Scientist: The target is an ATP-binding protein from Mycobacteriaceae: MAQPDTPYVLNTTTGPETLNAIQQTLDHVWSAHDIPEMVRMYMDLAVGEIGANIIEHSGGGKPVHLRMEVRVLPESIQAIFTDDGRPSPIDLSEAEMPDGFSERGRGLAIAHRVLDELSYRRDSDGNHWTLVRSRAE

The starting binder is a nanobody: EVQLVESGGGLVQPGGSLTLSCAASGFTSPPTWTAWYRQAPGKKRELVAGIGRRGRLHYMDSVKGRFTISRDNAKNSVYLQMNSLRAEDTAVYYCATLSQEGGIMLDVWGQGTLVTVSS

The two are predicted to dock like this:
């Protein structure tokens, strides 16, 4: 690859079209790389759930600035979300996911199940979500 | 208990069409995604098509444009419309889902339905 460490980037203010934009960015990644169909489907599922979580919850009903970076690494695919909304109440370090029957809890549980890594942190730049899945089926 | 049941398989000529159905029962919450897989004799099981919780569609390259996956939440069913069938589409077709039941994520598979494309 000529530039294997260059990410695919989406920068946007969240709104009704944002989830579609996330999906289109992933489509560009899949069209440019030979990724097994199962891996593509699981990344789409997880990225969709975390993206929807940010769009629906991070701004408290108002738009936030959202950045998504996707990197195709030698053995994994990494997606990183950054947003400037309010802190997420979810603590992924807990042994048990909170409220697995709510729509929010169900989506996070799905993402956690299908990824090798799902983590969240907050710093002075805002909320950061890291999603990693192996490129092997 | 949770179940997926496939139906709609059969013998069809090349160029023909079939609709496969995957009916879900016993789930306490809607299934989160559903995918169709197929396995031909002597070959590995492969993903054919999938539909995610939020409606994102996935297709393997060789079926794109010929197969369409759709979902009817009112009937708890997922469908695979297969058009322009070819001999290489001959396989047992399985539906599978990842769903959360009682706080546990479940991989649930159907028993399969045979599709034979032959003149």
């Amino acid at each position: 690859m000529a530039q294997p460490d260059t990410p695919y980037v989406l920068n946007t203010t969240t709104g009704p079209e944002t989830l579609n934009a996330i999906q289109q960015t992933l489509d560009h990644v899949w069209s440019a790389h030979d990724i097994p169909e199962m891996v593509r489907m699981y990344m789409d599922l997880a990225v969709g759930e975390i993206g929807a979580n940010i769009i629906e919850h991070s701004g408290g009903g108002k738009p936030v600035h959202l950045r998504m970076e996707v990197r195709v690494l030698p053995e994994s695919i990494q997606a990183i979300f950054t947003d400037d909304g309010r802190p997420s109440p979810i603590d992924l370090s807990e042994a048990e996911m909170p409220d697995g029957f709510s729509e929010r809890g169900r989506g996070l549980a799905i993402a956690h199940r299908v990824l090798d890594e799902l983590s969240y942190r907050r710093d002075s730049d805002g909320n950061h979500w890291t999603l990693v899945r192996s490129r092997a089926e | 208990e949770v179940q997926l049941v496939e139906s709609g398989g059969g013998l069809v000529q090349p160029g023909g069409s079939l609709t496969l159905s995957c009916a879900a029962s016993g789930f306490t919450s809607p299934p989160t995604w559903t995918a169709w897989y197929r396995q031909a004799p002597g070959k590995k099981r492969e993903l054919v098509a999938g539909i995610g919780r939020r409606g994102r569609l996935h297709y393997m390259d060789s079926v794109k444009g010929r197969f369409t996956i759709s979902r009817d939440n009112a009937k708890n069913s997922v469908y695979l419309q297969m058009n322009s069938l070819r001999a290489e589409d001959t396989a047992v077709y399985y539906c599978a889902t990842l769903s959360q039941e009682g706080g546990i994520m479940l991989d649930v598979w159907g028993q399969g339905t045979l599709v034979t494309v032959s003149s």

Where do they meet?

Colleague: On a mostly helical target surface, with hydrophobic Met41, Tyr42 and Leu45, acidic Asp27, Asp44 and Glu49, and a stretch from Arg106 to Arg113. Nanobody numbering is sequential along the chain. All structures and binding changes here are computed predictions, not measurements. Each trial is compared with the parent sequence, the best design so far.

Scientist: Binder Arg56, in CDR2, touches target Gln23 and forms salt bridges with Asp27 and Asp44. What does R56L do?

Colleague: It is predicted to weaken binding. The variant cannot be placed reliably, but losing the charge that pairs with those aspartates is a plausible cause.

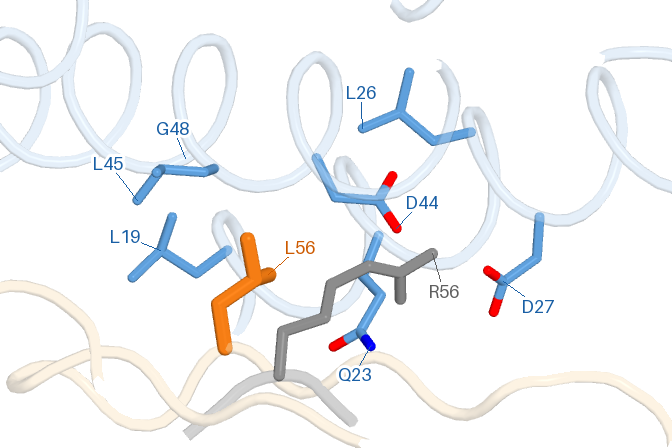
R56L near target Gln23, Asp27 and Asp44, with the old side chain gray, the new one orange and target residues blue. The close-ups each come from a single predicted structure, whose polar contacts are dashed; a bond that most other predictions lack is treated as absent in the text.

Scientist: Binder Arg54 pairs with target Glu49 and Glu56 and touches Ala52. What about R54N?

Colleague: It ranks lower. Its binding geometry is uncertain, though a short, neutral asparagine probably cannot replace those contacts.

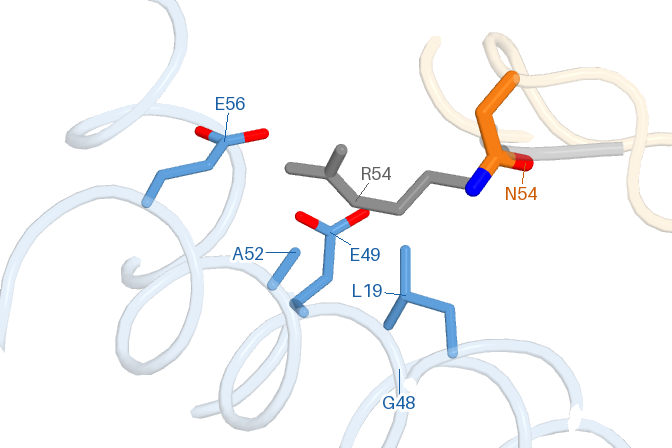
R54N with target Glu49, Ala52 and Glu56.

Scientist: And R54Y, replacing the same arginine?

Colleague: The ranking is about the same. Tyrosine lies against target Leu19 and Ala52, so nonpolar contact may offset the lost salt bridges. The parent sequence stays.

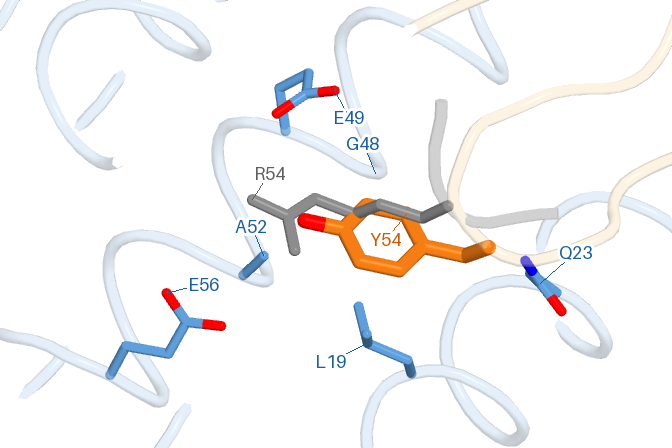
R54Y with target Leu19, Glu49, Ala52 and Glu56.

Scientist: In CDR1, binder Ser29 only grazes target Arg106. How does S29E fare?

Colleague: The predicted effect is neutral, and it is not kept. Glutamate forms a salt bridge with that arginine, perhaps gaining no more than it costs to displace water from the charges.

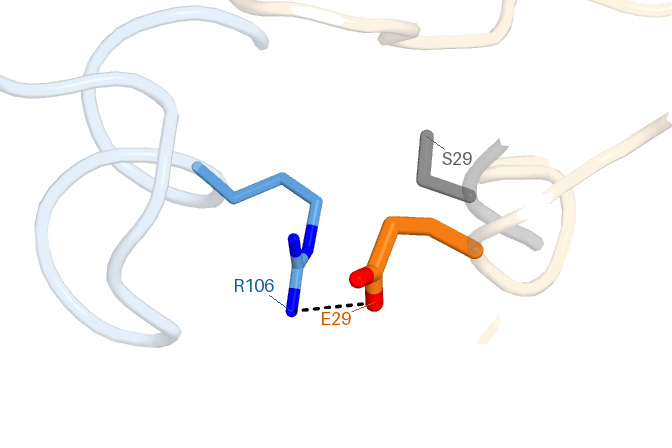
S29E beside target Arg106.

Scientist: Binder Thr32 rests against target Arg106 and Ile110. What happens with T32Y?

Colleague: The modelled interaction gets stronger, and the substitution enters the parent sequence. Tyrosine touches target Ile110, binder His58 gains a hydrogen bond to target Glu37, and binder Arg53 loses some contacts. These mixed changes offer no clear explanation.

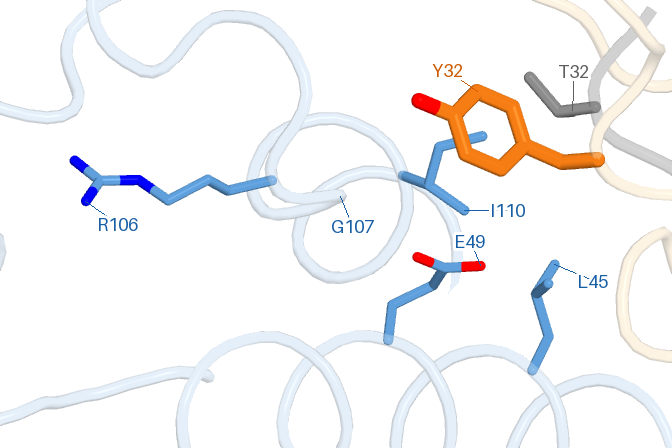
T32Y with target Arg106 and Ile110.

Scientist: Binder Arg54 now pairs with target Glu49, while Met105, in CDR3, touches target Ile110. What about R54F with M105V?

Colleague: Together they are expected to enhance affinity, and both are carried forward. Phenylalanine covers target Leu19, Gly48, Glu49 and Ala52, while valine meets target Ala109, Ile110 and Arg113. Small glycine and alanine residues leave room on a helix for a partner's side chain, so better nonpolar fit is plausible, but neither substitution can take the credit from this trial alone.

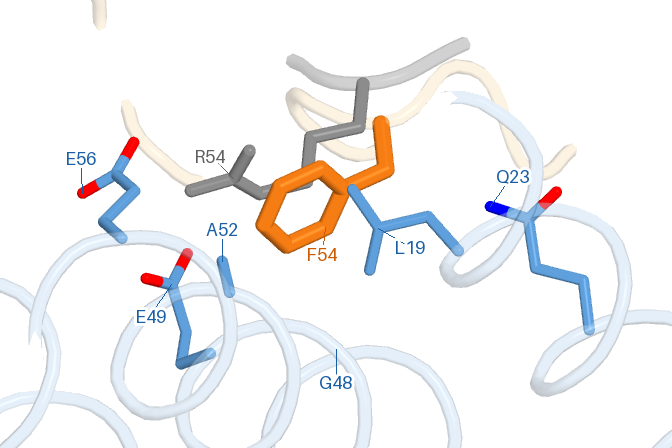
R54F with target Leu19, Gly48, Glu49 and Ala52.

Scientist: Suppose S29R accompanies R56L. Binder Ser29 still skims target Arg106, and binder Arg56 bridges target Asp27 and Asp44.

Colleague: That ranks far lower. The new arginine hydrogen-bonds to the backbone of target Gly100 and Phe101 but sits near the like charge of Arg106. Leucine touches target Gln23 and Gly48, without the salt bridges. Since R56L alone also ranks lower, it probably contributes.

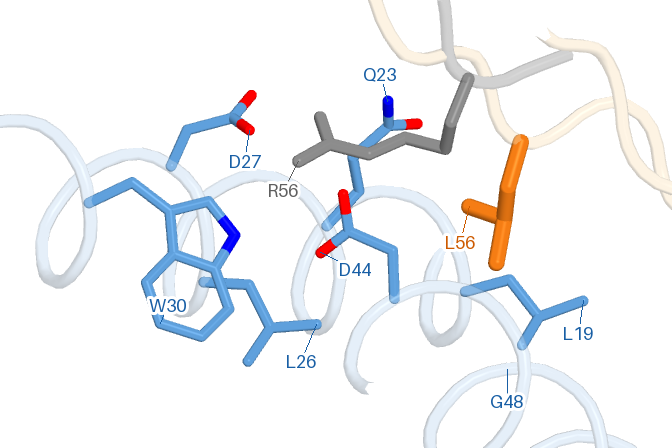
R56L with target Gln23, Asp27, Asp44 and Gly48.

Scientist: Binder Phe54 covers the patch around target Leu19. Binder His58 hydrogen-bonds to target Glu37 and Asp44 and touches Arg40 and Met41. What do F54K and H58Q do together?

Colleague: The predicted effect is strongly negative, and no dependable arrangement of the complex emerges. Losing the phenyl ring, the histidine's contacts or both could be responsible.

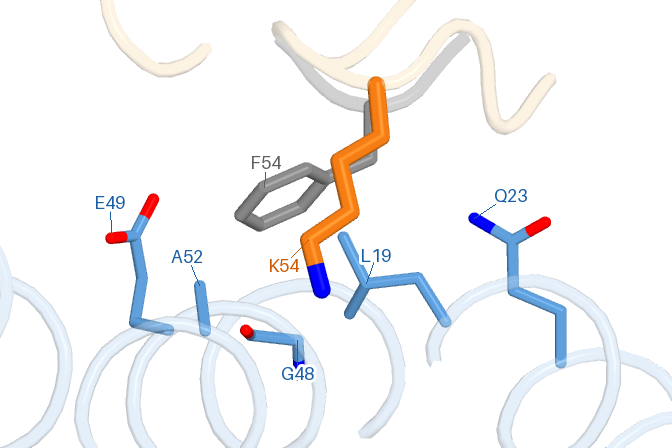
F54K laid onto the parent's pose, near target Leu19, Glu49 and Ala52.

Scientist: Back at binder Arg56, paired with target Asp27 and Asp44, how does R56Y compare?

Colleague: The modelled interaction gets much weaker. Tyrosine reaches target Gln23 and Gly48, as leucine does, and likewise cannot form salt bridges. That suggests charge matters here more than bulk.

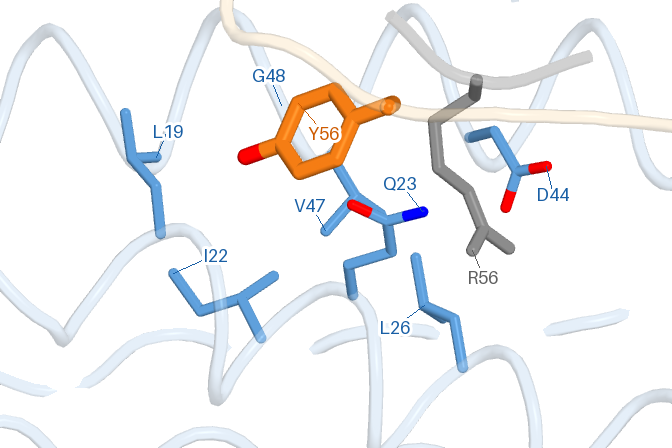
R56Y with target Gln23, Asp44 and Gly48.

Scientist: Binder Trp33, in CDR1, leans on target Met41. What follows from W33L?

Colleague: It is predicted to strengthen binding greatly, and it joins the parent sequence. Leucine contacts target Met41, Tyr42 and Leu45. Tryptophan reaches those same residues in the starting design, so the advantage may lie in how comfortably the smaller, branched side chain fits this hydrophobic patch.

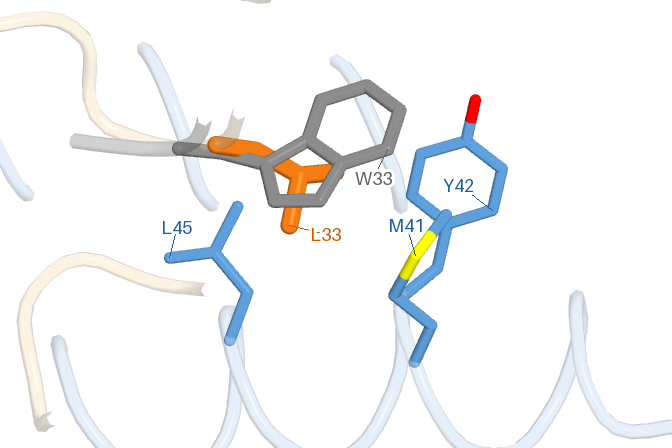
W33L with target Met41, Tyr42 and Leu45.

Scientist: Binder Tyr32 now lies against target Leu45, Glu49, Arg106 and Ile110. What about Y32G?

Colleague: Expected affinity is essentially unchanged, and tyrosine stays. Glycine makes only faint contact, but binder Gln100 gains a hydrogen bond to the backbone of target Gly107 and contacts with Ala109 and Ile110, which may compensate.

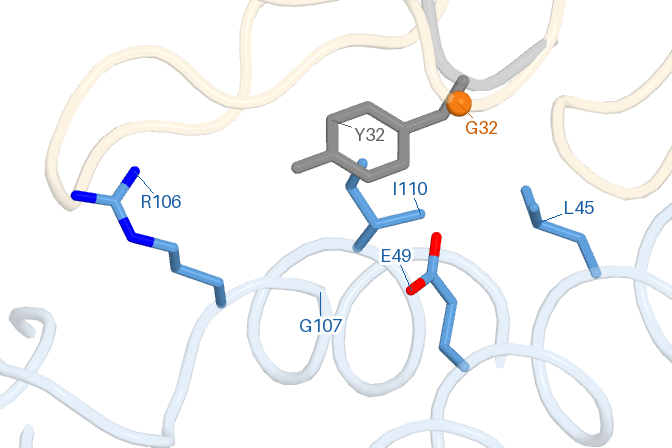
Y32G with target Leu45, Glu49, Arg106 and Ile110.

Scientist: Binder Gly50 and Tyr59 just brush target Met41 and Glu37, respectively. How does G50M with Y59N rank?

Colleague: Far lower. Methionine presses against target Met41, while asparagine remains marginal. Binder Leu47 loses contact with target Glu37 and Met41, so the added bulk may crowd the interface, although an effect of Y59N cannot be excluded.

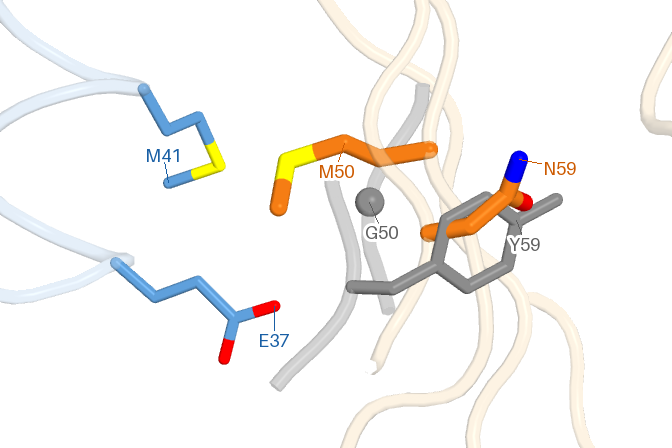
G50M and Y59N with target Glu37 and Met41.

Scientist: What does F54S do, given that binder Phe54 touches target Leu19, Gly48, Glu49 and Ala52?

Colleague: It is expected to reduce affinity. Serine holds no consistent contact with the target, which supports the inference that the ring's packing is useful.

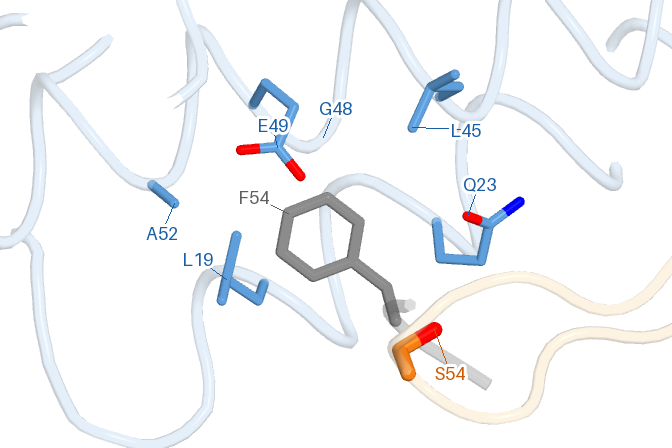
F54S with target Leu19, Gly48, Glu49 and Ala52.

Scientist: Binder Arg56 pairs with target Asp27 and Asp44, and binder Asp107 with target Arg113. What about R56N plus D107Y?

Colleague: The predicted effect is negative. Asparagine hydrogen-bonds to target Gln23 and touches Asp44, while tyrosine lies along target Arg113. These contacts apparently fail to replace the salt bridges, though each substitution's share is unknown.

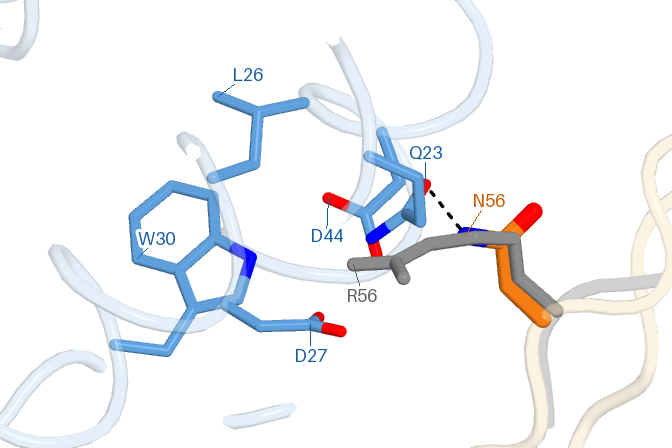
R56N with target Gln23, Asp27 and Asp44.

Scientist: Binder Tyr32 still touches target Leu45, Glu49, Arg106 and Ile110. How does Y32S compare?

Colleague: It ranks about level and is not carried forward. Serine retains only the contact with target Ile110, and binder Asp107 loses its salt bridge. As with glycine, the ring seems dispensable in this parent sequence.

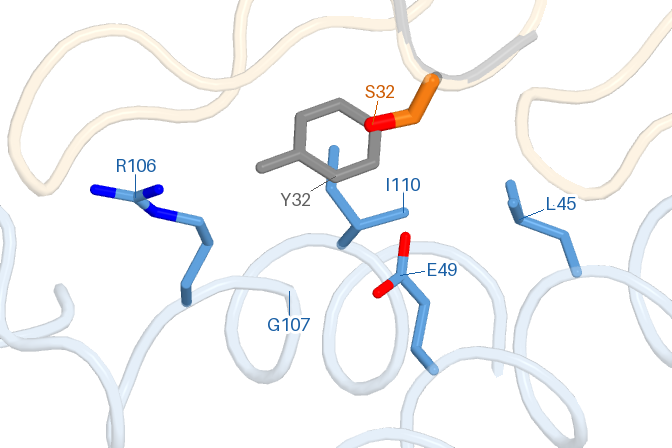
Y32S with target Leu45, Glu49, Arg106 and Ile110.

Scientist: Take that same tyrosine and binder Gly52, which has no lasting target contact. What do Y32N and G52N do?

Colleague: The modelled interaction gets stronger, and both are kept. Binder Asn32 hydrogen-bonds to target Glu49 and touches Ile110, while binder Asn52 only grazes target Asp44 and Leu45. Binder Gln100 also bonds to the backbone of target Gly107. The new polar contacts may help, but the substitutions' effects cannot be separated.

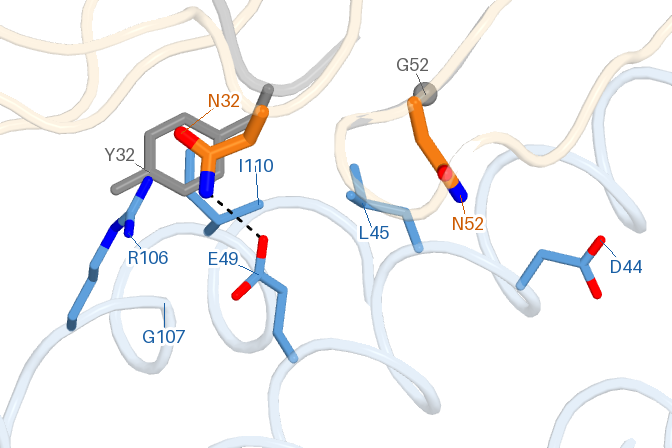
Y32N and G52N with target Asp44, Leu45, Glu49 and Ile110.

Scientist: With binder Asn32 bonded to target Glu49, and binder Gln100 meeting target Gly107, Ala109 and Ile110, what about N32R with Q100L?

Colleague: Predicted binding stays about the same, so neither is kept. Arginine forms salt bridges with target Glu49 and Glu103 but approaches the positive Arg106. Leucine touches target Arg106 and Ile110, giving up the backbone hydrogen bond. Gains and losses may cancel.

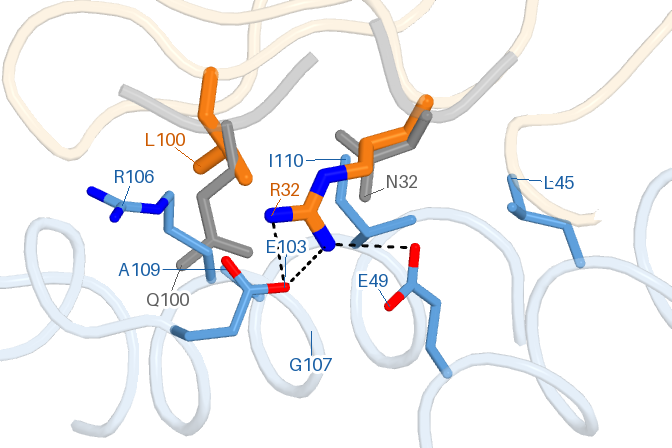
N32R and Q100L with target Glu49, Glu103, Arg106 and Ile110.

Scientist: Which design ranks highest overall?

Colleague: The one carrying T32N, W33L, G52N, R54F and M105V. It ranks far above the start, and its interface is predicted with confidence: EVQLVESGGGLVQPGGSLTLSCAASGFTSPPNLTAWYRQAPGKKRELVAGINRFGRLHYMDSVKGRFTISRDNAKNSVYLQMNSLRAEDTAVYYCATLSQEGGIVLDVWGQGTLVTVSS

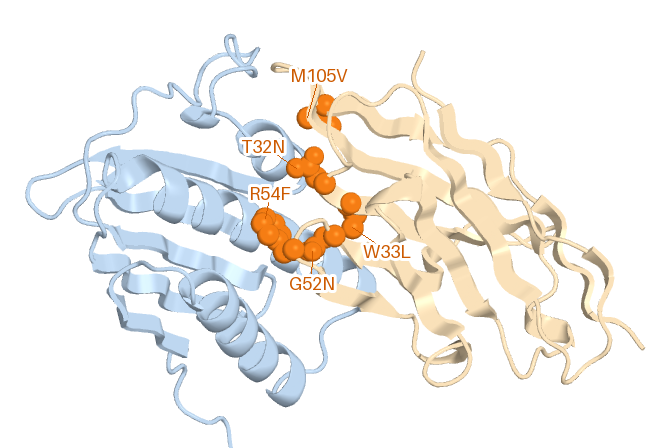
The final complex, with the target pale blue, the binder pale orange and side chains that differ from the start as orange spheres.

Scientist: So what does this target want from a binder?

Colleague: The predictions favor fitted hydrophobic side chains beside matched charges. The clearest preferences are leucine at binder position 33, against target Met41, Tyr42 and Leu45, and arginine at binder position 56, facing target Asp27 and Asp44. Binder Phe54 suits the patch around target Leu19 and Ala52, although tyrosine there only matches arginine.

Binder His58 beside target Glu37 and Asp44, and binder Val105 and Asp107 beside target Arg113, also form part of the interface, but none is changed on its own. Binder position 32 tolerates varied side chains, with asparagine favored in combination with Asn52.

The predictions argue against neutral replacements for binder Arg56, small polar residues at position 54, and the pairs F54K with H58Q and G50M with Y59N.